The binder, a nanobody, covers a mostly helical surface of a HigA family addiction module antitoxin from Sphingomonadaceae. The surface joins an acidic stretch near the N-terminus to a patch of leucines and aromatic rings farther along the chain.

Target sequence: MLVTEFLEPERLTIEQLAGDIGVPPERVASVVEGAVPMDGELDLRLSRYFRLSEGFFLRLQNQYDLLEAKRALNGALDRIVPRAA

Starting nanobody: QVQLVESGGGLVQAGGSLRLSCAASGFTLDLAFVYWYRQAPGKEREWVAAIFIFVDFTRYADSVKGRFTISRDNAKNTVYLQMNSLKPEDTAVYYCNVRDYSSYYYRDDYWGQGTQVTVSA

A model of the two together, with the target as the first chain:
Amino acid sequence: MLVTEFLEPERLTIEQLAGDIGVPPERVASVVEGAVPMDGELDLRLSRYFRLSEGFFLRLQNQYDLLEAKRALNGALDRIVPRAA
Amino acid sequence: QVQLVESGGGLVQAGGSLRLSCAASGFTLDLAFVYWYRQAPGKEREWVAAIFIFVDFTRYADSVKGRFTISRDNAKNTVYLQMNSLKPEDTAVYYCNVRDYSSYYYRDDYWGQGTQVTVSA
Repeated sequence: MLVTEFLEPERLTIEQLAGDIGVPPERVASVVEGAVPMDGELDLRLSRYFRLSEGFFLRLQNQYDLLEAKRALNGALDRIVPRAA
Repeated sequence: QVQLVESGGGLVQAGGSLRLSCAASGFTLDLAFVYWYRQAPGKEREWVAAIFIFVDFTRYADSVKGRFTISRDNAKNTVYLQMNSLKPEDTAVYYCNVRDYSSYYYRDDYWGQGTQVTVSA
């Protein structure tokens, strides 16, 4: 997960972040490691903390997943004929 | 072959402006977090600014807020750092750092060679 890119420039540890947003460090670590996807509660806590719009981390996760899937498909979508409207 | 090329450094008087460029080749910046760092002689390297390309989000260190602006040009696969109201304490070698998430399992971490910025009193 891409949350670490907010920690490194600020020199925040996972422990400091978790304490500041009121969750166990394991909660943050599991999302950072990619073991568990971002969810609404964690998004709201993180977006509040970093002064970002609500849903920012969910949108970050979704945009990454979409773009990565597009790269992995390597043009295979071109064989799908859009359904006639 | 992956390459980052910084340019735009130079000597400028206090109060002046410079625009640094970081041009990427061998990969696209679409899934990248791009950072500018700087290192003055005898000091640790410090973070200056960031742009998270795929969410169009920018952040700045407190020491440069309001004076520096990070931006991108998708057509040129390039990130810029516009530095205004420059001060002698901004004197440093400026480095572009790209955290490329194009690989599903790995983050690639690329650094440019650096460009010198010197601000005279």

Numbering runs sequentially along each chain, without an antibody scheme. All structures and effects described here are model-based predictions, untested by experiment. Each mutant is built on, and compared with, the best design so far, called the parent sequence. Changes are always in the binder.

The first mutant, S103K, replaces a CDR3 serine that only grazes the target's Tyr64. With S103K in the sequence, predicted affinity is higher, and the change is kept. The lysine hardly reaches the target either, so its own contacts do not explain the gain. Elsewhere, the binder's Trp47, Arg99 and Tyr105 settle against the target's Glu10, Glu5 and Met1, respectively.

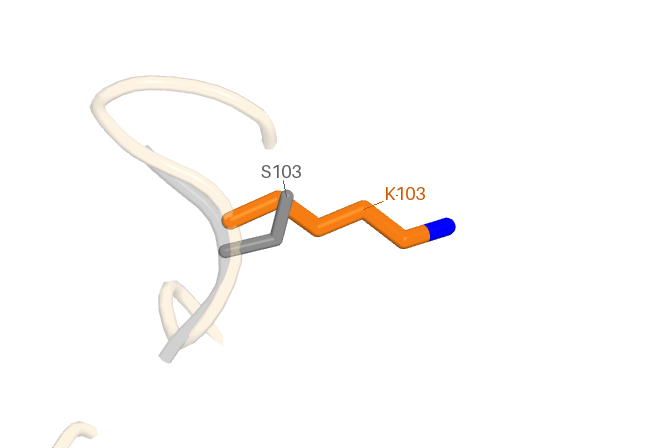
S103K, with no target residue near enough to draw; close-ups show the old side chain in gray, the new in orange and target residues in blue. In every panel, a dashed line is a polar contact in that particular model; the description keeps to bonds found in a majority of the models.

F57L changes a CDR2 ring lying against the target's Phe6, Leu52 and Phe56. Modelled engagement of the target stays about the same, and the parent sequence stands. Leucine reaches the same three residues, suggesting that this hydrophobic patch does not require an aromatic partner.

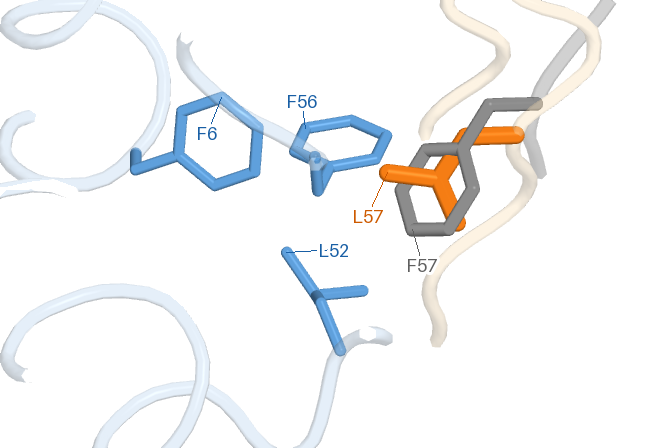
F57L beside the target's Phe6, Leu52 and Phe56.

V55I lengthens a CDR2 side chain that touches the target's Leu60 and Gln63. In this binder, V55I is predicted to boost binding, and it is carried forward. Isoleucine keeps Leu60 and trades Gln63 for the target's Arg59. Its extra carbon may fill the space along this helix more snugly.

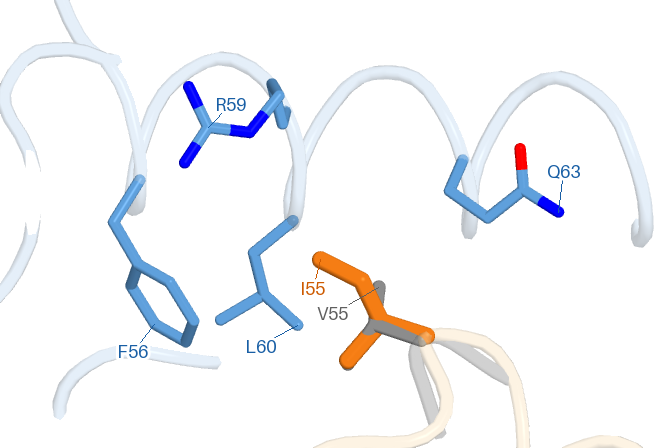
V55I with the target's Phe56, Arg59, Leu60 and Gln63.

K103R replaces the lysine, whose backbone now hydrogen-bonds to the target's Tyr64. Per the model, recognition of the target is probably unaffected, and lysine stays. Arginine makes only glancing contact with Tyr64, so the two positive side chains appear interchangeable here.

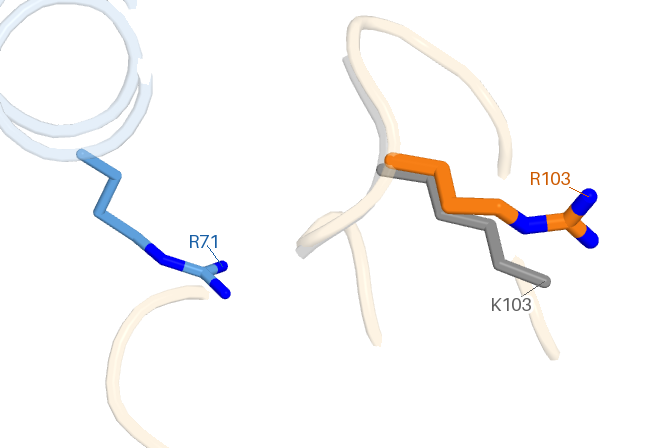
K103R near the target's Arg71.

Y101L removes a CDR3 tyrosine that rests against the target's Met1, Leu2, Glu5 and Tyr64, hydrogen-bonding to Glu5 and, through its backbone, to Tyr64. The mutant falls far behind the parent sequence in the predictions. Leucine retains only the Tyr64 contacts. The likely cost is the bridge between the two parts of the surface, which tyrosine spans with its ring and hydroxyl.

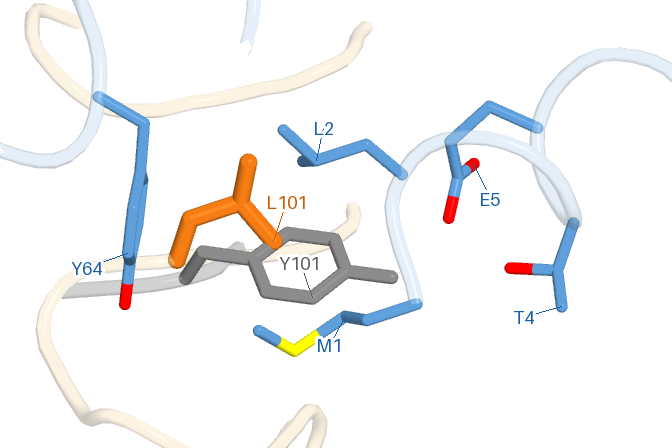
Y101L with the target's Met1, Leu2, Thr4, Glu5 and Tyr64.

In L31F/F57L/Y105R, the binder's Leu31 starts against the target's Tyr64, Leu67, Glu68 and Arg71, and Phe57 in its hydrophobic patch. Tyr105 covers the target's Met1, Leu2, Tyr64 and Asp65, with hydrogen bonds to the last two. Once these changes are in, expected affinity is lower. Phe31 keeps only Leu67, and Arg105 makes just a backbone hydrogen bond to Glu68. Since F57L alone was neutral earlier, the packing lost at 31 and 105 is the likelier cause.

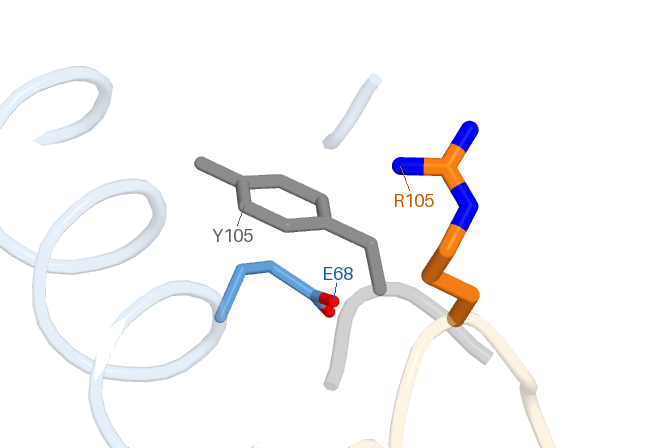
Y105R near the target's Glu68, with the old binder laid onto the new pose.

Y101F/Y105A/Y106I replaces both of those well-connected tyrosines and a third that merely brushes the target's Met1. Predicted engagement wanes sharply. Phe101 lies against the target's Leu2, Leu60 and Tyr64 but has no hydroxyl to offer Glu5. Ala105 scarcely reaches Met1, and Ile106 finds no lasting partner. Lost hydrogen bonds and lost ring surface may both contribute.

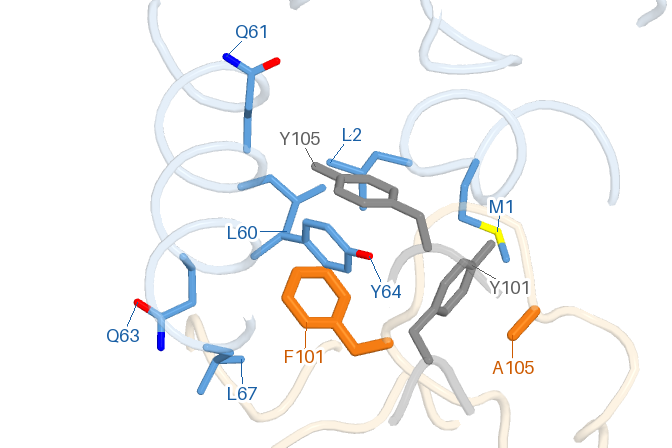
Y101F and Y105A among target residues including Met1, Leu2, Leu60 and Tyr64.

F33H/F54Y/I55M alters three hydrophobic side chains. Phe33 touches the target's Leu2, Glu5 and Leu60; Phe54 its Leu2, Leu60, Gln63 and Tyr64; and Ile55 its Arg59 and Leu60. The set is predicted to reduce binding greatly, and the model cannot place the mutant reliably. Polar groups may be unwelcome around Leu2 and Leu60, though no single change can be blamed.

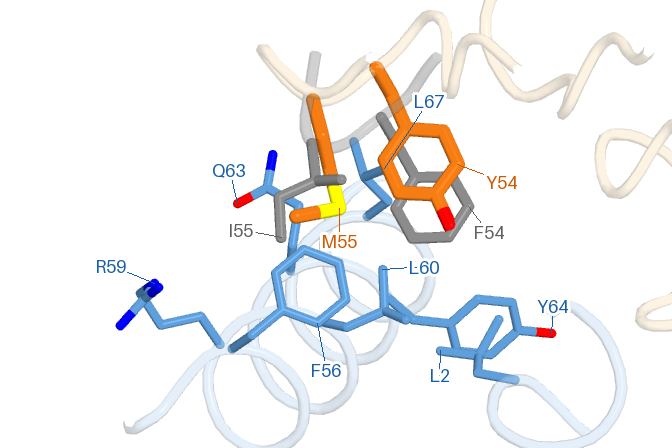
F54Y and I55M near target residues including Leu2, Arg59, Leu60 and Tyr64.

F54V/I55E/Y106W changes the same CDR2 pair over the target's Leu60, plus the tyrosine at the edge of its Met1. According to the model, recognition is probably severely impaired, and no dependable arrangement emerges. Shrinking one hydrophobic side chain and charging its neighbour could leave Leu60 poorly covered.

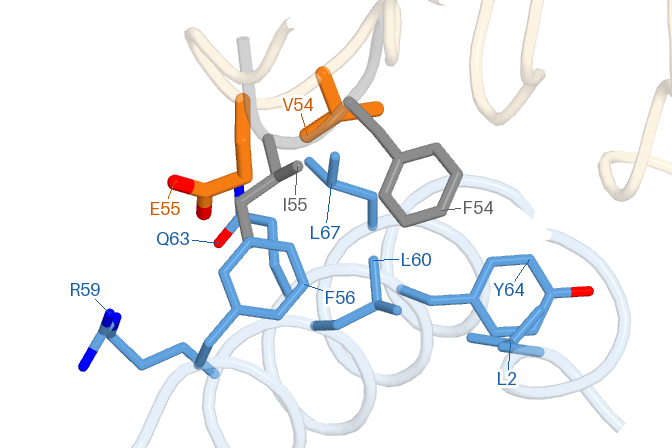
I55E and F54V, laid onto the earlier design's pose, near target residues including Arg59, Leu60 and Tyr64.

F57L/R99H pairs the change at the target's Phe6, Leu52 and Phe56 with replacement of a CDR3 arginine that forms salt bridges to its Glu5 and Glu8. This mutant outperforms the parent sequence in the predictions, and both changes are kept. Leu57 holds the same partners, while His99 sits against Glu5 and hydrogen-bonds to it. The binder's Ile55 also gains the target's Phe56. A compact hydrogen-bonding side chain may suit position 99, but R99H is never tried alone.

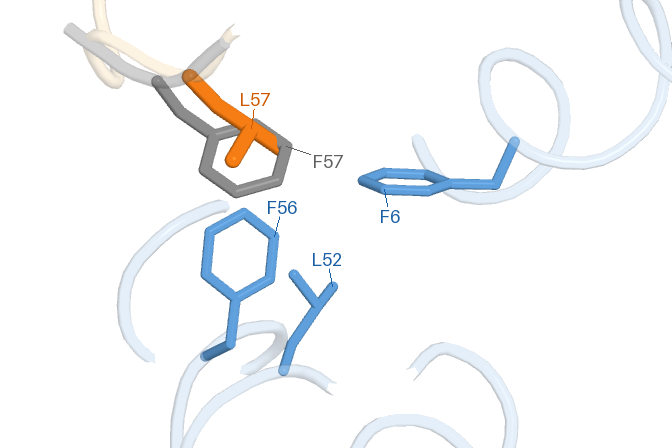
F57L against the target's Phe6, Leu52 and Phe56.

F54I/Y101R replaces Phe54, now on the target's Leu60, Tyr64 and Leu67, and Tyr101, on its Leu2, Glu5 and Tyr64. With both in the sequence, computed affinity is far lower. Ile54 touches only Leu67. Arg101 forms a salt bridge with Glu5 but gives up Leu2 and Tyr64, suggesting that charge pairing cannot make up for the lost packing.

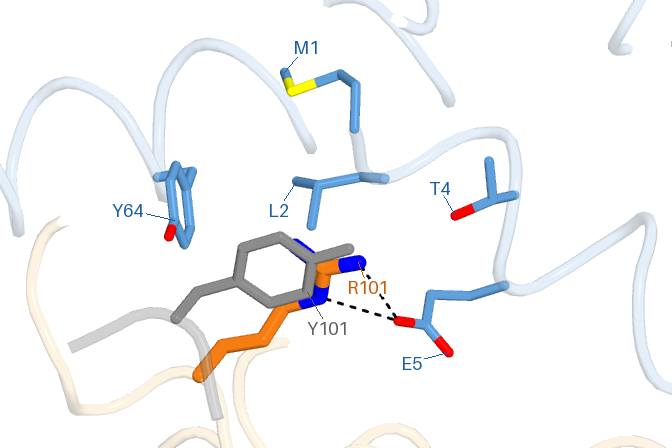
Y101R with the target's Met1, Leu2, Thr4, Glu5 and Tyr64.

L31S/F52S/R59E changes Leu31, on the target's Tyr64, Leu67 and Glu68, and Phe52, on its Glu5 and Phe6. It also replaces the binder's Arg59, which touches the target's Phe6 and pairs with its Glu10. Modelled engagement drops steeply, leaving the complex without a trustworthy structure. The serines remove hydrophobic surface and the glutamate would face an acidic stretch; either could be costly.

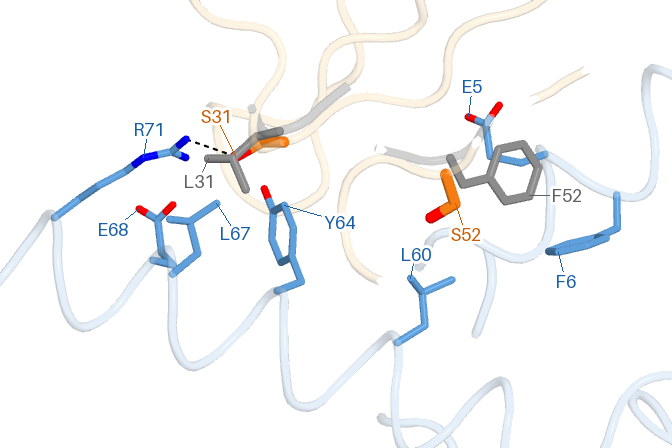
L31S and F52S near target residues including Glu5, Phe6, Tyr64 and Leu67.

Y104G removes a CDR3 ring resting on the target's Tyr64 and Glu68. In this binder, the change is expected to reduce binding. Glycine offers only a backbone hydrogen bond to Tyr64, so the ring's packing probably matters, and the loop may also become more flexible.

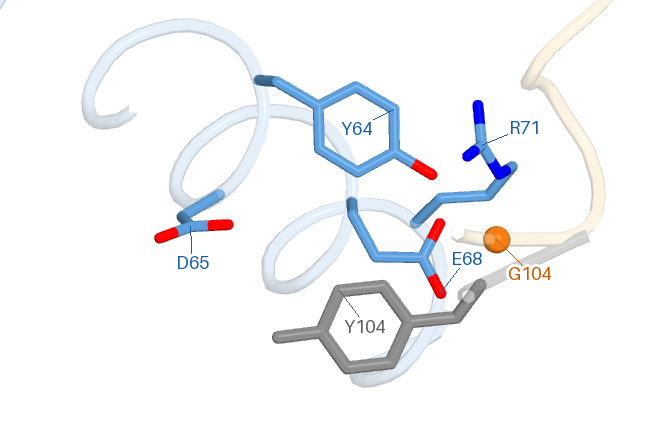
Y104G with the target's Tyr64, Asp65, Glu68 and Arg71.

F54G/Y101N replaces two rings that share the target's Tyr64, one also covering its Leu60 and Leu67, the other its Leu2 and Glu5. The model indicates that recognition probably suffers badly, and it settles on no convincing complex. Glycine and asparagine would leave much of this hydrophobic surface bare.

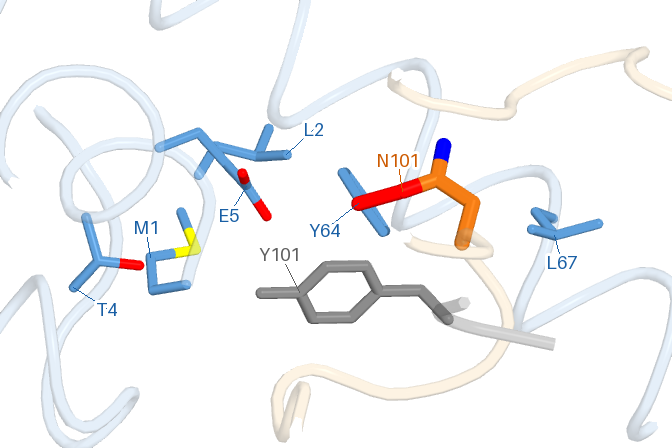
Y101N near target residues including Leu2, Glu5 and Tyr64.

Y35H/F54N/Y101I replaces those two rings along with Tyr35 of CDR1, which touches the target's Pro9 and hydrogen-bonds to both the side chain and backbone of its Glu5. The mutant's predicted standing is far below that of the parent sequence, and its placement is uncertain. Losing both tyrosines that hold Glu5 is a plausible cause, as is a polar asparagine beside Leu60.

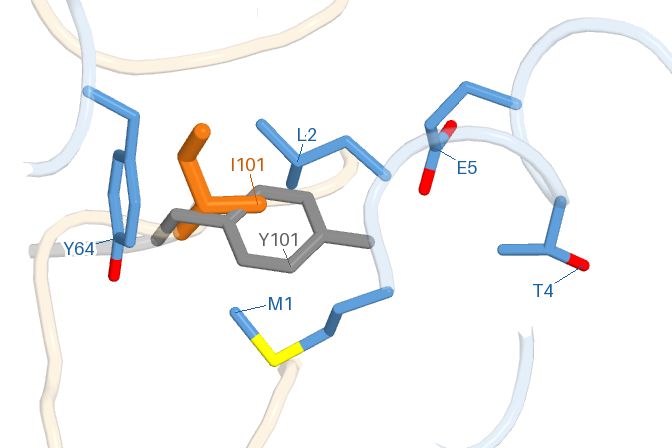
Y101I, laid onto the earlier design's pose, near target residues including Leu2, Glu5 and Tyr64.

F52D/F54I/S102R changes Phe52, on the target's Glu5 and Phe6; Phe54, on its Leu60, Tyr64 and Leu67; and Ser102, whose backbone hydrogen-bonds to its Arg71. Once these are in, predicted affinity is higher, and all three are carried forward. Asp52 makes only faint contacts, Ile54 lies against Leu60, Gln63 and Tyr64, and Arg102 keeps the backbone bond while adding packing against Arg71. The binder's Arg59 exchanges its salt bridge for a hydrogen bond to the backbone of the target's Glu5. The credit cannot be divided, but the tolerance of Ile54 here points to Y101R as the likelier problem in their earlier pairing.

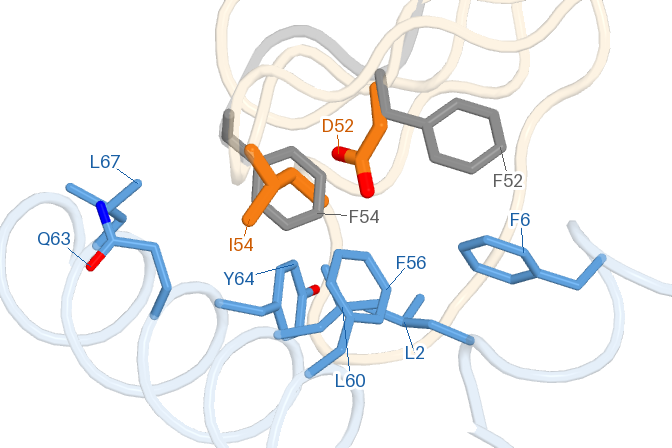
F54I and F52D with target residues including Phe6, Leu60, Gln63 and Tyr64.

Y35W/I55F/R107N replaces Tyr35, on the target's Glu5 and Pro9; Ile55, on its Phe56, Arg59 and Leu60; and Arg107, which forms salt bridges to its Glu5 and Glu8. Computed engagement weakens greatly, with no reliable binding geometry. Two partners of Glu5 are altered at once, and the larger rings may crowd the interface.

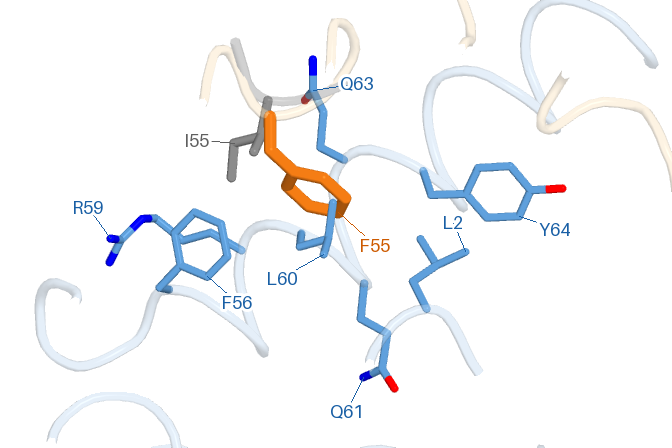
I55F, laid onto the earlier design's pose, near target residues including Phe56, Arg59 and Leu60.

L57F restores the ring where leucine touches the target's Phe6, Leu52 and Phe56. In this binder, L57F is predicted to reduce binding. Phenylalanine misses Phe6, and the binder's Trp47, Ile55 and Lys103 each lose a contact. The two residues performed alike earlier, so the preference for leucine seems to depend on the other changes made since.

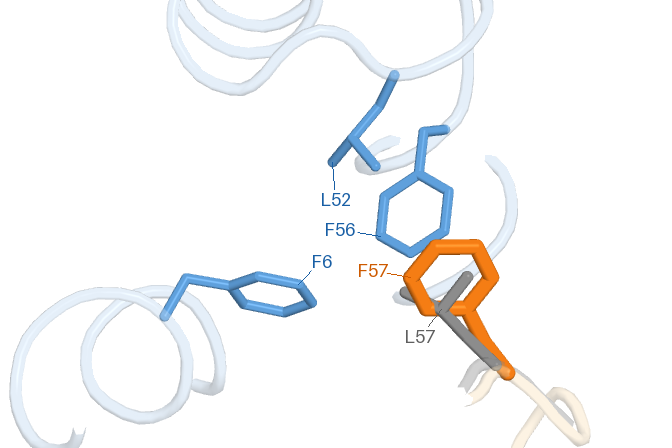
L57F with the target's Phe6, Leu52 and Phe56.

L31W/Y35F/Y101Q changes Leu31, on the target's Tyr64, Leu67, Glu68 and Arg71, and the two tyrosines that hydrogen-bond to its Glu5. Per the model, recognition is probably much impaired, and the mutant cannot be positioned with confidence. Both hydroxyls are gone, and tryptophan may be too bulky at 31.

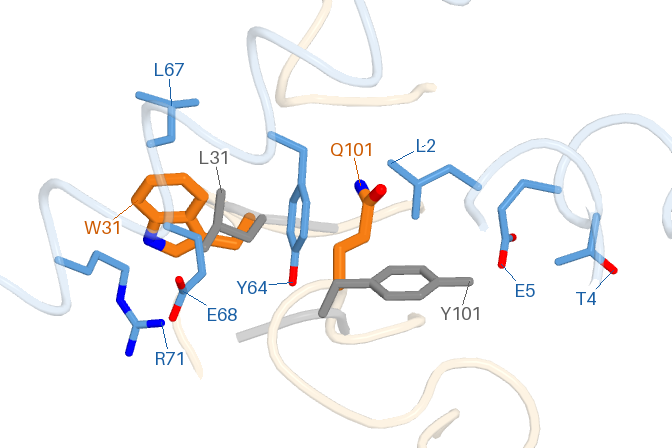
Y101Q and L31W, laid onto the earlier design's pose, near target residues including Glu5, Tyr64, Leu67 and Arg71.

The best design overall carries F52D/F54I/V55I/F57L/R99H/S102R/S103K. It is predicted to bind far better than the starting nanobody, with a confidently modelled interface.

Final nanobody: QVQLVESGGGLVQAGGSLRLSCAASGFTLDLAFVYWYRQAPGKEREWVAAIDIIIDLTRYADSVKGRFTISRDNAKNTVYLQMNSLKPEDTAVYYCNVHDYRKYYYRDDYWGQGTQVTVSA

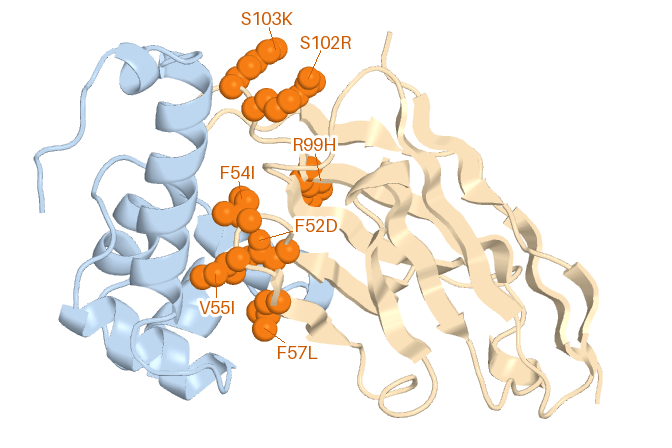
The whole final complex, with the target pale blue, the binder pale orange and side chains that differ from the start as orange spheres.

The predictions favor a binder that holds the target's Glu5 and Tyr64 together. Tyrosine at binder position 101 does this, and every mutant lacking it fares far worse. Tyr35, His99 and Arg107 add polar partners for Glu5, while Tyr104, Tyr105 and Leu31 surround Tyr64. Of these six, only Tyr104 is tested alone.

Over the target's Phe6, Leu52, Phe56 and Leu60, the predictions favor medium-sized aliphatic side chains: isoleucine at binder position 55, leucine at 57 and, in the final combination, isoleucine at 54. Position 52 can do without its ring in that combination, and 103 accepts lysine or arginine. The changes to avoid are removing the rings at 101 or 104 and, on the weaker evidence of combined mutants, losing tyrosine at 35 or 105, enlarging 31, or placing small or polar residues at 54 and 55.